# Shaping a minibinder for a dioxygenase beta subunit

The target is the beta subunit of an aromatic-ring-hydroxylating dioxygenase from Alphaproteobacteria: MLDQKPDALTADIRAARIAEQVLAMEGRFLDLQDWDAWLDLYAPDCTYWVPIWMDEDTATTDPQSQMSLIYHTSRTGLEERVLRIRTRKSVTAMPLPRTVHMVSNILVVSQSDTEIEGTAAWNVQHYDPRVGKRTSNCGHYEFTLANTAGGWKIARKKVILLDDMLPAVIDFYGL

The starting design is a 67-residue minibinder: RTRLEAKAEQVTDWYARRGFSLEEEVLDEEEKTGALILVSDEEIWDVQIFEYSQGGVDLELNPRPNN

A model of the two together, with the target as the first chain:
Amino acid sequence: MLDQKPDALTADIRAARIAEQVLAMEGRFLDLQDWDAWLDLYAPDCTYWVPIWMDEDTATTDPQSQMSLIYHTSRTGLEERVLRIRTRKSVTAMPLPRTVHMVSNILVVSQSDTEIEGTAAWNVQHYDPRVGKRTSNCGHYEFTLANTAGGWKIARKKVILLDDMLPAVIDFYGL
Amino acid sequence: RTRLEAKAEQVTDWYARRGFSLEEEVLDEEEKTGALILVSDEEIWDVQIFEYSQGGVDLELNPRPNN
Repeated sequence: MLDQKPDALTADIRAARIAEQVLAMEGRFLDLQDWDAWLDLYAPDCTYWVPIWMDEDTATTDPQSQMSLIYHTSRTGLEERVLRIRTRKSVTAMPLPRTVHMVSNILVVSQSDTEIEGTAAWNVQHYDPRVGKRTSNCGHYEFTLANTAGGWKIARKKVILLDDMLPAVIDFYGL
Repeated sequence: RTRLEAKAEQVTDWYARRGFSLEEEVLDEEEKTGALILVSDEEIWDVQIFEYSQGGVDLELNPRPNN
């Protein structure tokens, strides 16, 4: 019992607060549609993965051999998605849905000076102003954060959806 | 087969296991896009697929009401 130091407890609390802040910043930048700030939260060599439910019980476990809704092995894929959104504005594009990201139940599974791994619950409310319709998506994140010179960045994000059949378009801004 | 064709087959098979059939498929290898119309007794899905520069292929789901 003599080796249960306050600094070990402080390190656990600090890791939880870092994860909470990064995920909150991500949700905020997506809700503000600040794509540059959102992209800057990701490490250049990140992975971004949205598996799809293969059957009632099983989601994709191997993104190399099984279907995913989204799978990128670097930030370049996310940059291409942002570019696609930006270029649609030159063609009578409809406004994107309004969103509110809510992230909770953040658990740090492991930590070190360089990495934090954890899980969270997410809920995103979507409002489509073209037709006045509200929808929602929810599920779980699995994440790895990396400590870089520019701050803590997302090195890995896995978005596990609750739904296997979705009522509307799904892309990064609603996940 | 191209990556786009392979992805379209994966999507079609995934939807077939859920009771959908492929009604229309248009693949554009120059634009690296695909459009699939998948239908069941009660739903019609317009599914877009995209091939990204790093060789990945994923999809954007666009459900629409049954007409």

The binder's first helix lies against target Met67 and Met165. Its fourth strand pairs with the target backbone at Leu69, while its third and fourth strands face a target helix carrying Glu80, Arg81, Arg84 and Arg88. All structures and effects on binding here are computational predictions, not measurements.

Each variant is made from the template, meaning the best design so far, and its substitutions carry forward only if it improves on that template.

## The pairing strand and the loop before it

To begin with a basic question, what does Q54E/V57F do to predicted affinity?

Result: It raises it greatly, and this variant becomes the template. Binder Glu54 keeps the hydrogen bond to target Ser74, gives up packing on Thr76 and bonds to Thr73 through its backbone. Binder Phe57 pairs backbone to backbone with target Tyr71, where valine had no lasting contact. Longer strand pairing may explain the gain, though neither substitution is tested alone.

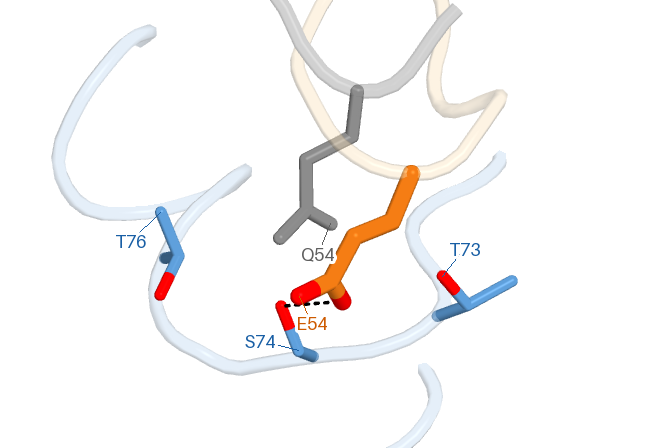
Q54E beside target Thr73, Ser74 and Thr76, with the old side chain gray, the new one orange and target residues blue. In every panel, a dashed line is a polar contact in that particular model; the text follows the consensus of the predictions, so the two can differ.

How does predicted affinity change with G55L?

Result: It falls sharply. Binder Gly55 only grazes target Tyr71, yet with leucine there the complex cannot be modelled reliably. The start of this strand may need glycine's small size or its unusual backbone freedom.

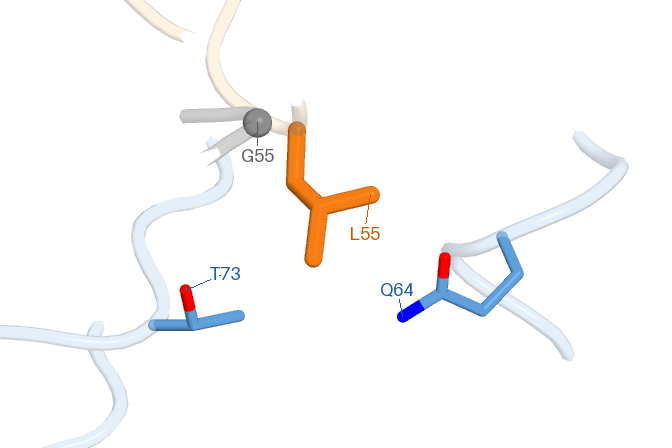
G55L with target Gln64 and Thr73.

## The aromatic residues and their neighbors

Should W14Y/F50Y be considered a predicted downgrade from the template?

Result: Yes, a large one. Binder Tyr14 keeps tryptophan's contacts with target Ile52, Trp53, Met54 and Met67 but misses Met165. Binder Tyr50 still rests on target Arg84 and adds a hydrogen bond to Arg88, while binder Glu60 and Leu61 lose touch with target Ala168. The smaller ring at 14 may cover the nonpolar patch less well, but either substitution could be responsible.

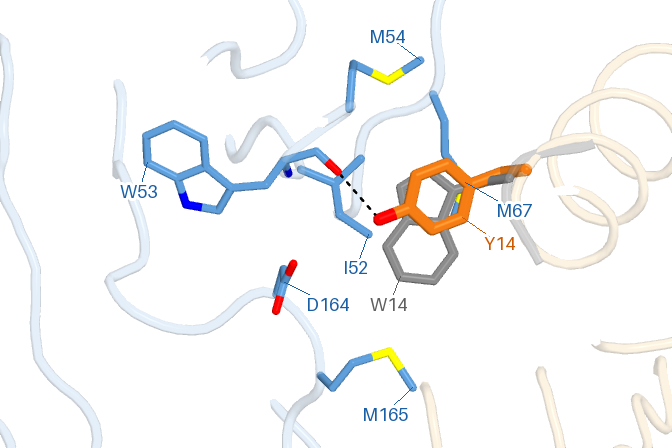
W14Y among target Ile52, Trp53, Met54, Met67, Asp164 and Met165.

What does Q10A/F50N/Y52H/S53Q do to predicted affinity?

Result: It reduces it greatly. Binder Ala10 merely brushes target Met67, where glutamine lay along Ser65 to Met67. Binder Asn50 loses target Arg84, and binder Gln53 loses serine's hydrogen bonds to target Glu80. Binder His52 still meets target His72 and bonds to Glu80, but lacks tyrosine's bonds to Arg81 and Arg84. A looser hold on the target helix is a plausible cause, with no single substitution to blame.

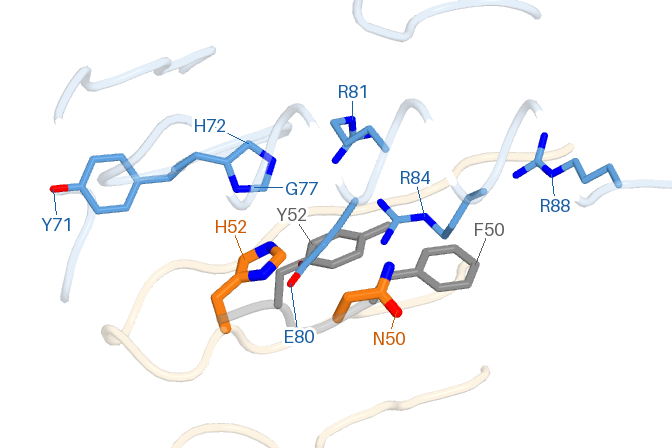
Y52H and F50N near target His72, Glu80, Arg81, Arg84 and Arg88.

What change in predicted affinity follows from V11M/F57V?

Result: It falls steeply. Binder Met11 touches target Met67 as valine did, but nearby binder Trp14 loses target Met67 and Met165. Returning binder position 57 to valine removes the backbone bond with target Tyr71. This fits a role for phenylalanine in seating the strand, although crowding by the longer side chain at 11 could also contribute.

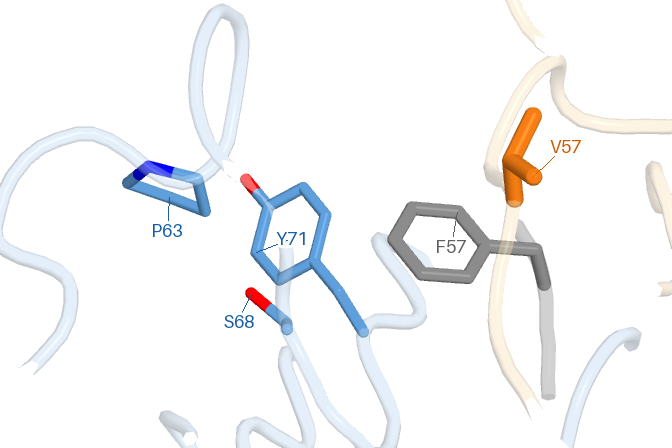
F57V with target Pro63, Ser68 and Tyr71.

Is F20D expected to be an upgrade, a downgrade or a lateral move?

Result: A large downgrade. Binder Phe20 has no persistent target contact in the template, though it touched target Met165 in the starting design. The aspartate variant has no dependable placement, so contacts cannot explain the loss. A charge here may disturb the binder's own packing or sit poorly beside the nonpolar patch.

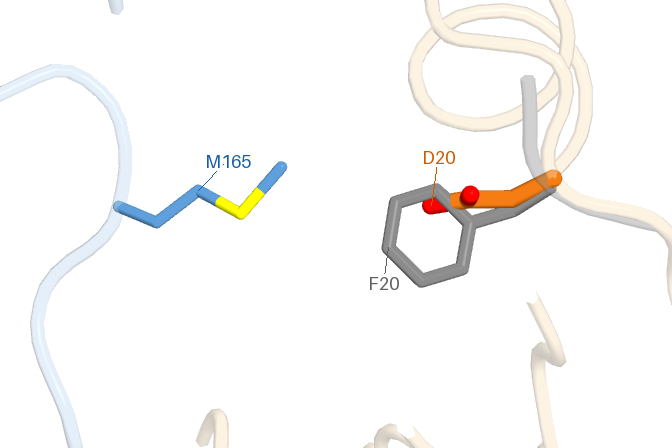
F20D near target Met165, with the variant overlaid on the template's pose.

## Along the third and fourth strands

What does D58I/E60D do to modelled affinity?

Result: It reduces it greatly. In the template, binder Asp58 forms a salt bridge with target Arg81 and a hydrogen bond with His72, while binder Glu60 bridges to target Arg81 and Arg88. In the variant the binder shifts: its Ile58 lies against target Ser68, Ile70 and Tyr71, and its Asp60 finds no stable partner. Removing one acid and shortening the other probably leaves the target's arginines poorly matched.

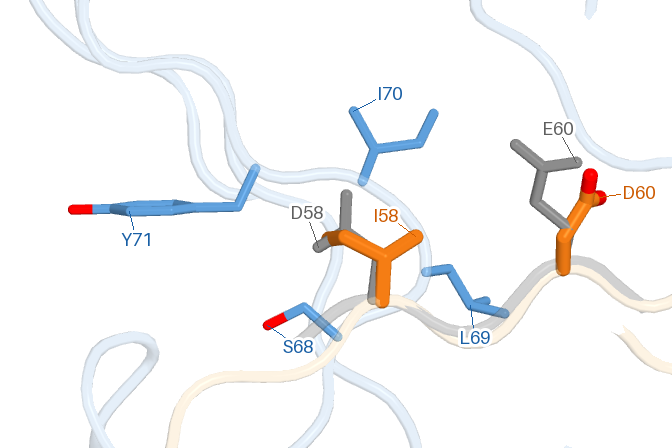
D58I/E60D beside target Ser68, Leu69, Ile70 and Tyr71, with the old binder overlaid on the new pose.

How does predicted affinity respond to D58E?

Result: It rises, and the variant becomes the template. Binder Glu58 keeps aspartate's contacts with target Ile70, His72 and Arg81, and now packs against His72 as well as bonding to it. The extra methylene group seems to improve the fit while preserving the charge. The like charge of target Asp171 remains close in both designs.

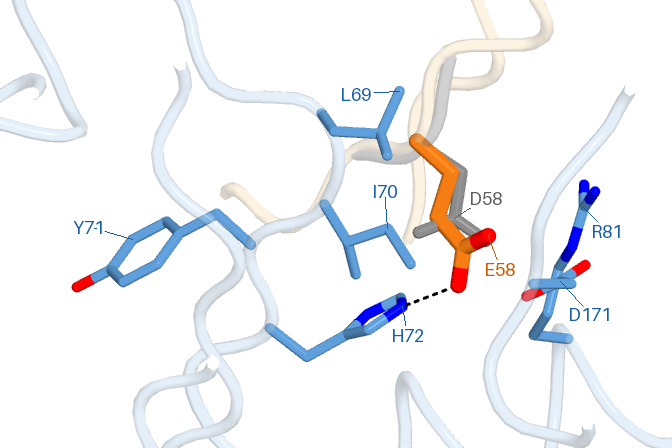
D58E among target Ile70, His72, Arg81 and Asp171.

Should N62H count as a predicted downgrade from the template?

Result: No, it is essentially a lateral move, and the template stays. Binder His62 settles against target Val169, which asparagine only skimmed. Elsewhere, binder Trp14 and Arg18 gain contact with target Asp164, while Arg18 loses its bond to the backbone of target Met54. These exchanges appear to bring little net benefit.

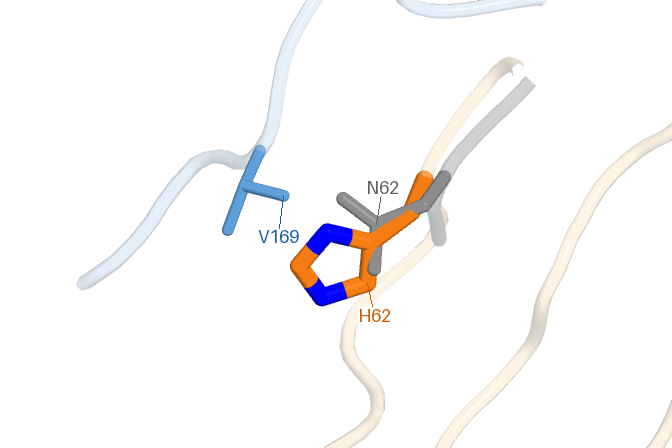
N62H beside target Val169.

What does E51A/N62H do to predicted affinity?

Result: It leaves it about the same, so neither substitution is kept. Binder His62 again meets target Val169, with the same changes elsewhere. Binder position 51 makes no lasting target contact as glutamate or alanine. Since N62H alone fares similarly, the side chain at 51 seems to matter little.

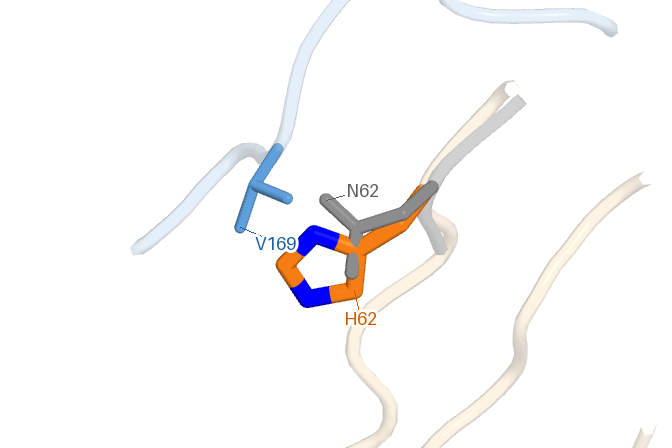
N62H in the E51A/N62H variant, with target Val169.

## The binder helix and the edges of the site

What happens to predicted affinity with K7A/R18S/W45Y/E60R?

Result: It drops sharply. In the template, binder Lys7 bonds to the backbone of target Pro63, binder Arg18 to that of target Trp53 and Met54, and binder Trp45 leans on target Met165. The variant yields no trustworthy arrangement to compare. Reversing the charge of binder Glu60 beside target Arg81 and Arg88 is a likely problem, but it is not tested separately.

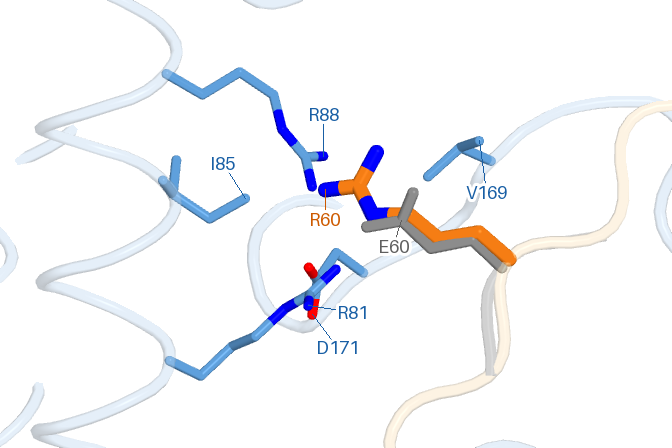
E60R near target Arg81, Arg88, Val169 and Asp171, with the variant overlaid on the template's pose.

Should K7W/Q10N/V11A/N62H be considered a predicted downgrade?

Result: No, it is an upgrade and becomes the template. Binder Trp7 hydrogen-bonds to target Gln64, replacing lysine's bond to the backbone of target Pro63. Binder Asn10 preserves glutamine's contacts along target Gln64 to Met67, binder Ala11 still touches target Met67, and binder His62 rests more fully on target Val169. Because N62H alone changes little, the helix substitutions probably contribute, perhaps by fitting this target loop better as a group.

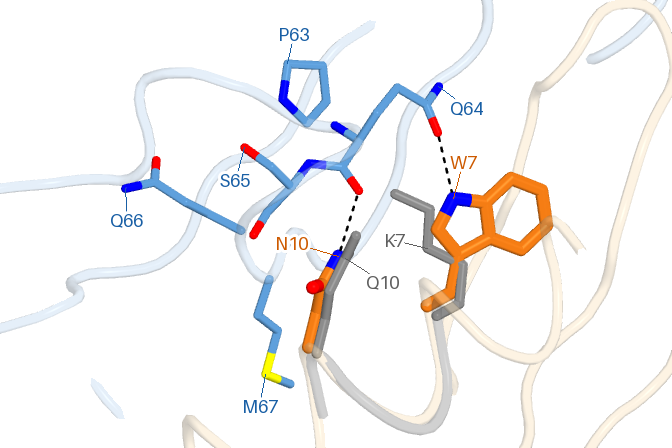
Q10N and K7W along target Pro63, Gln64, Ser65, Gln66 and Met67.

What does S53R do to computed affinity?

Result: It reduces it greatly. Binder Ser53 hydrogen-bonds to target Glu80 through both backbone and side chain. Arginine replaces these bonds with packing and a salt bridge to the same residue. Opposite charges look attractive, but a long, flexible side chain apparently cannot replace serine's close geometry.

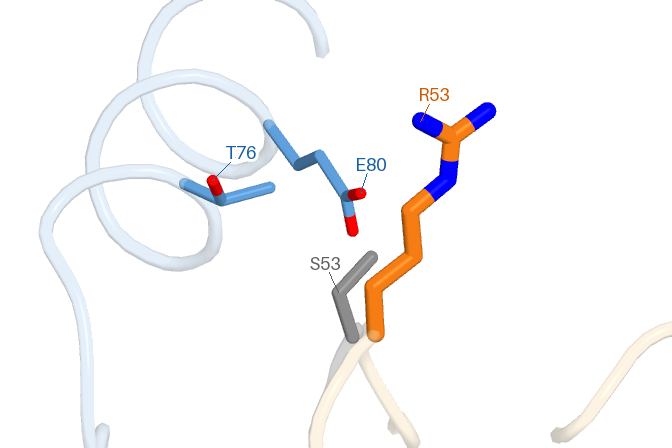
S53R with target Thr76 and Glu80.

How does predicted affinity change with W7H/R18D/G56V/P63F?

Result: It falls steeply, and the binder's position becomes uncertain. In the template, binder Trp7 bonds to target Gln64, binder Arg18 bonds to the backbone of target Trp53, binder Gly56 grazes target Tyr71 and His72, and binder Pro63 sits on target Pro167. Aspartate might repel target Asp164, or the bulkier strand residues might not fit. These causes cannot be separated.

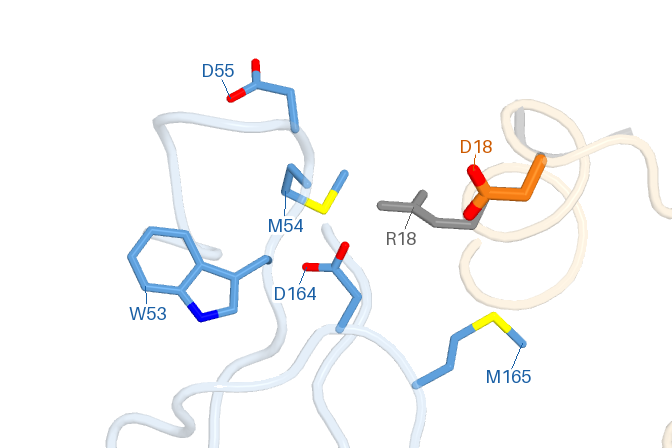
R18D near target Trp53, Met54, Asp55 and Asp164, with the variant overlaid on the template's pose.

Is E54T/H62I predicted to be an upgrade, a downgrade or a lateral move?

Result: A large downgrade. The template's Glu54 bonds to target Thr73 and Ser74, and its His62 touches target Val169, but no convincing bound structure emerges for the variant. Both new side chains branch close to the backbone, which might be awkward in the loop at 54, though either substitution could be at fault.

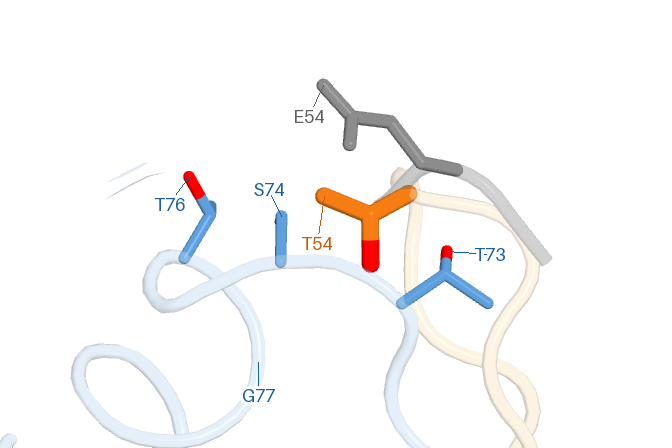
E54T beside target Thr73, Ser74, Thr76 and Gly77.

What does R17L/E54I do to predicted affinity?

Result: It reduces it greatly, and the binder cannot be placed with confidence. In the template, binder Arg17 bonds to the backbone of target Met54, and binder Glu54 to target Thr73 and Ser74. Leucine and isoleucine cannot make side-chain hydrogen bonds, which may explain the loss. Branching at 54 is again a suspect, and again is not isolated.

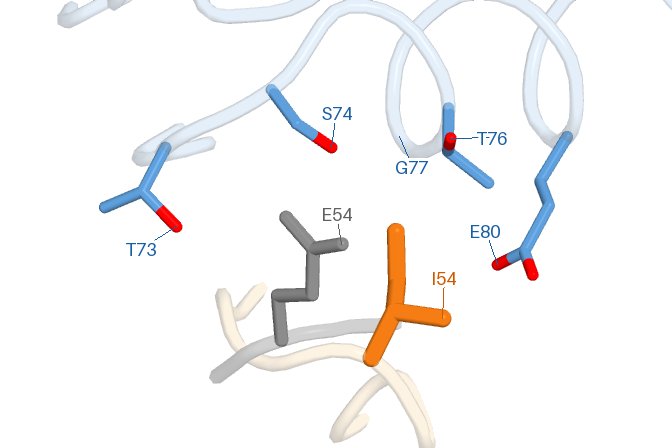
E54I beside target Thr73, Ser74, Thr76, Gly77 and Glu80.

## What the target wants from a binder

The best design carries K7W/Q10N/V11A/Q54E/V57F/D58E/N62H and is predicted to bind far better than the starting design: RTRLEAWAENATDWYARRGFSLEEEVLDEEEKTGALILVSDEEIWDVQIFEYSEGGFELELHPRPNN

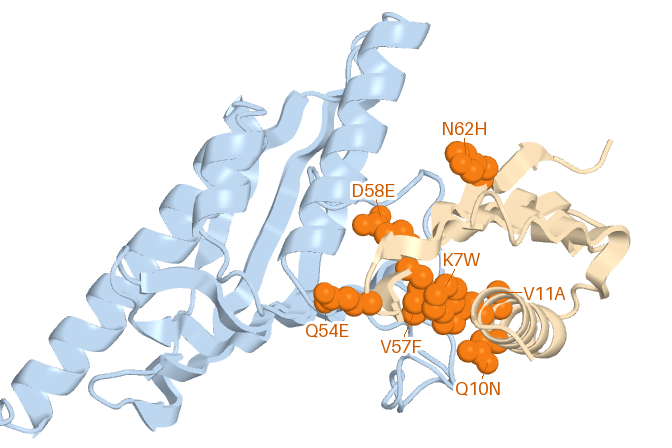
The final complex, with the target pale blue, the binder pale orange and side chains that differ from the start as orange spheres.

The predictions favor a binder strand that pairs with target Leu69 and Tyr71, here through binder Leu59 and Phe57. That strand should offer long acidic side chains, binder Glu58 and Glu60, to target Arg81 and Arg88. The preference for glutamate over aspartate at 58 is the one gain traced to a single substitution.

At the target helix, the predictions favor binder Phe50 and Tyr52 for aromatic packing, with a small hydrogen-bonding Ser53 facing target Glu80. The adjoining binder turn does best with polar Glu54 and compact Gly55. Around target Met67 and Met165, the favored design uses large aromatics, binder Trp14, Tyr15 and Trp45. Binder Trp7, Asn10 and Ala11 together follow the target loop from Gln64 to Met67, while binder Arg17 and Arg18 bond to target backbone.

On the binder, the predictions argue directly against leucine at 55, aspartate at 20 and arginine at 53. Combined substitutions also caution against shrinking the aromatics, shortening or reversing the acid at 60, and placing threonine or isoleucine at 54. Binder position 51 tolerates alanine, and position 62 accepts asparagine or histidine about equally.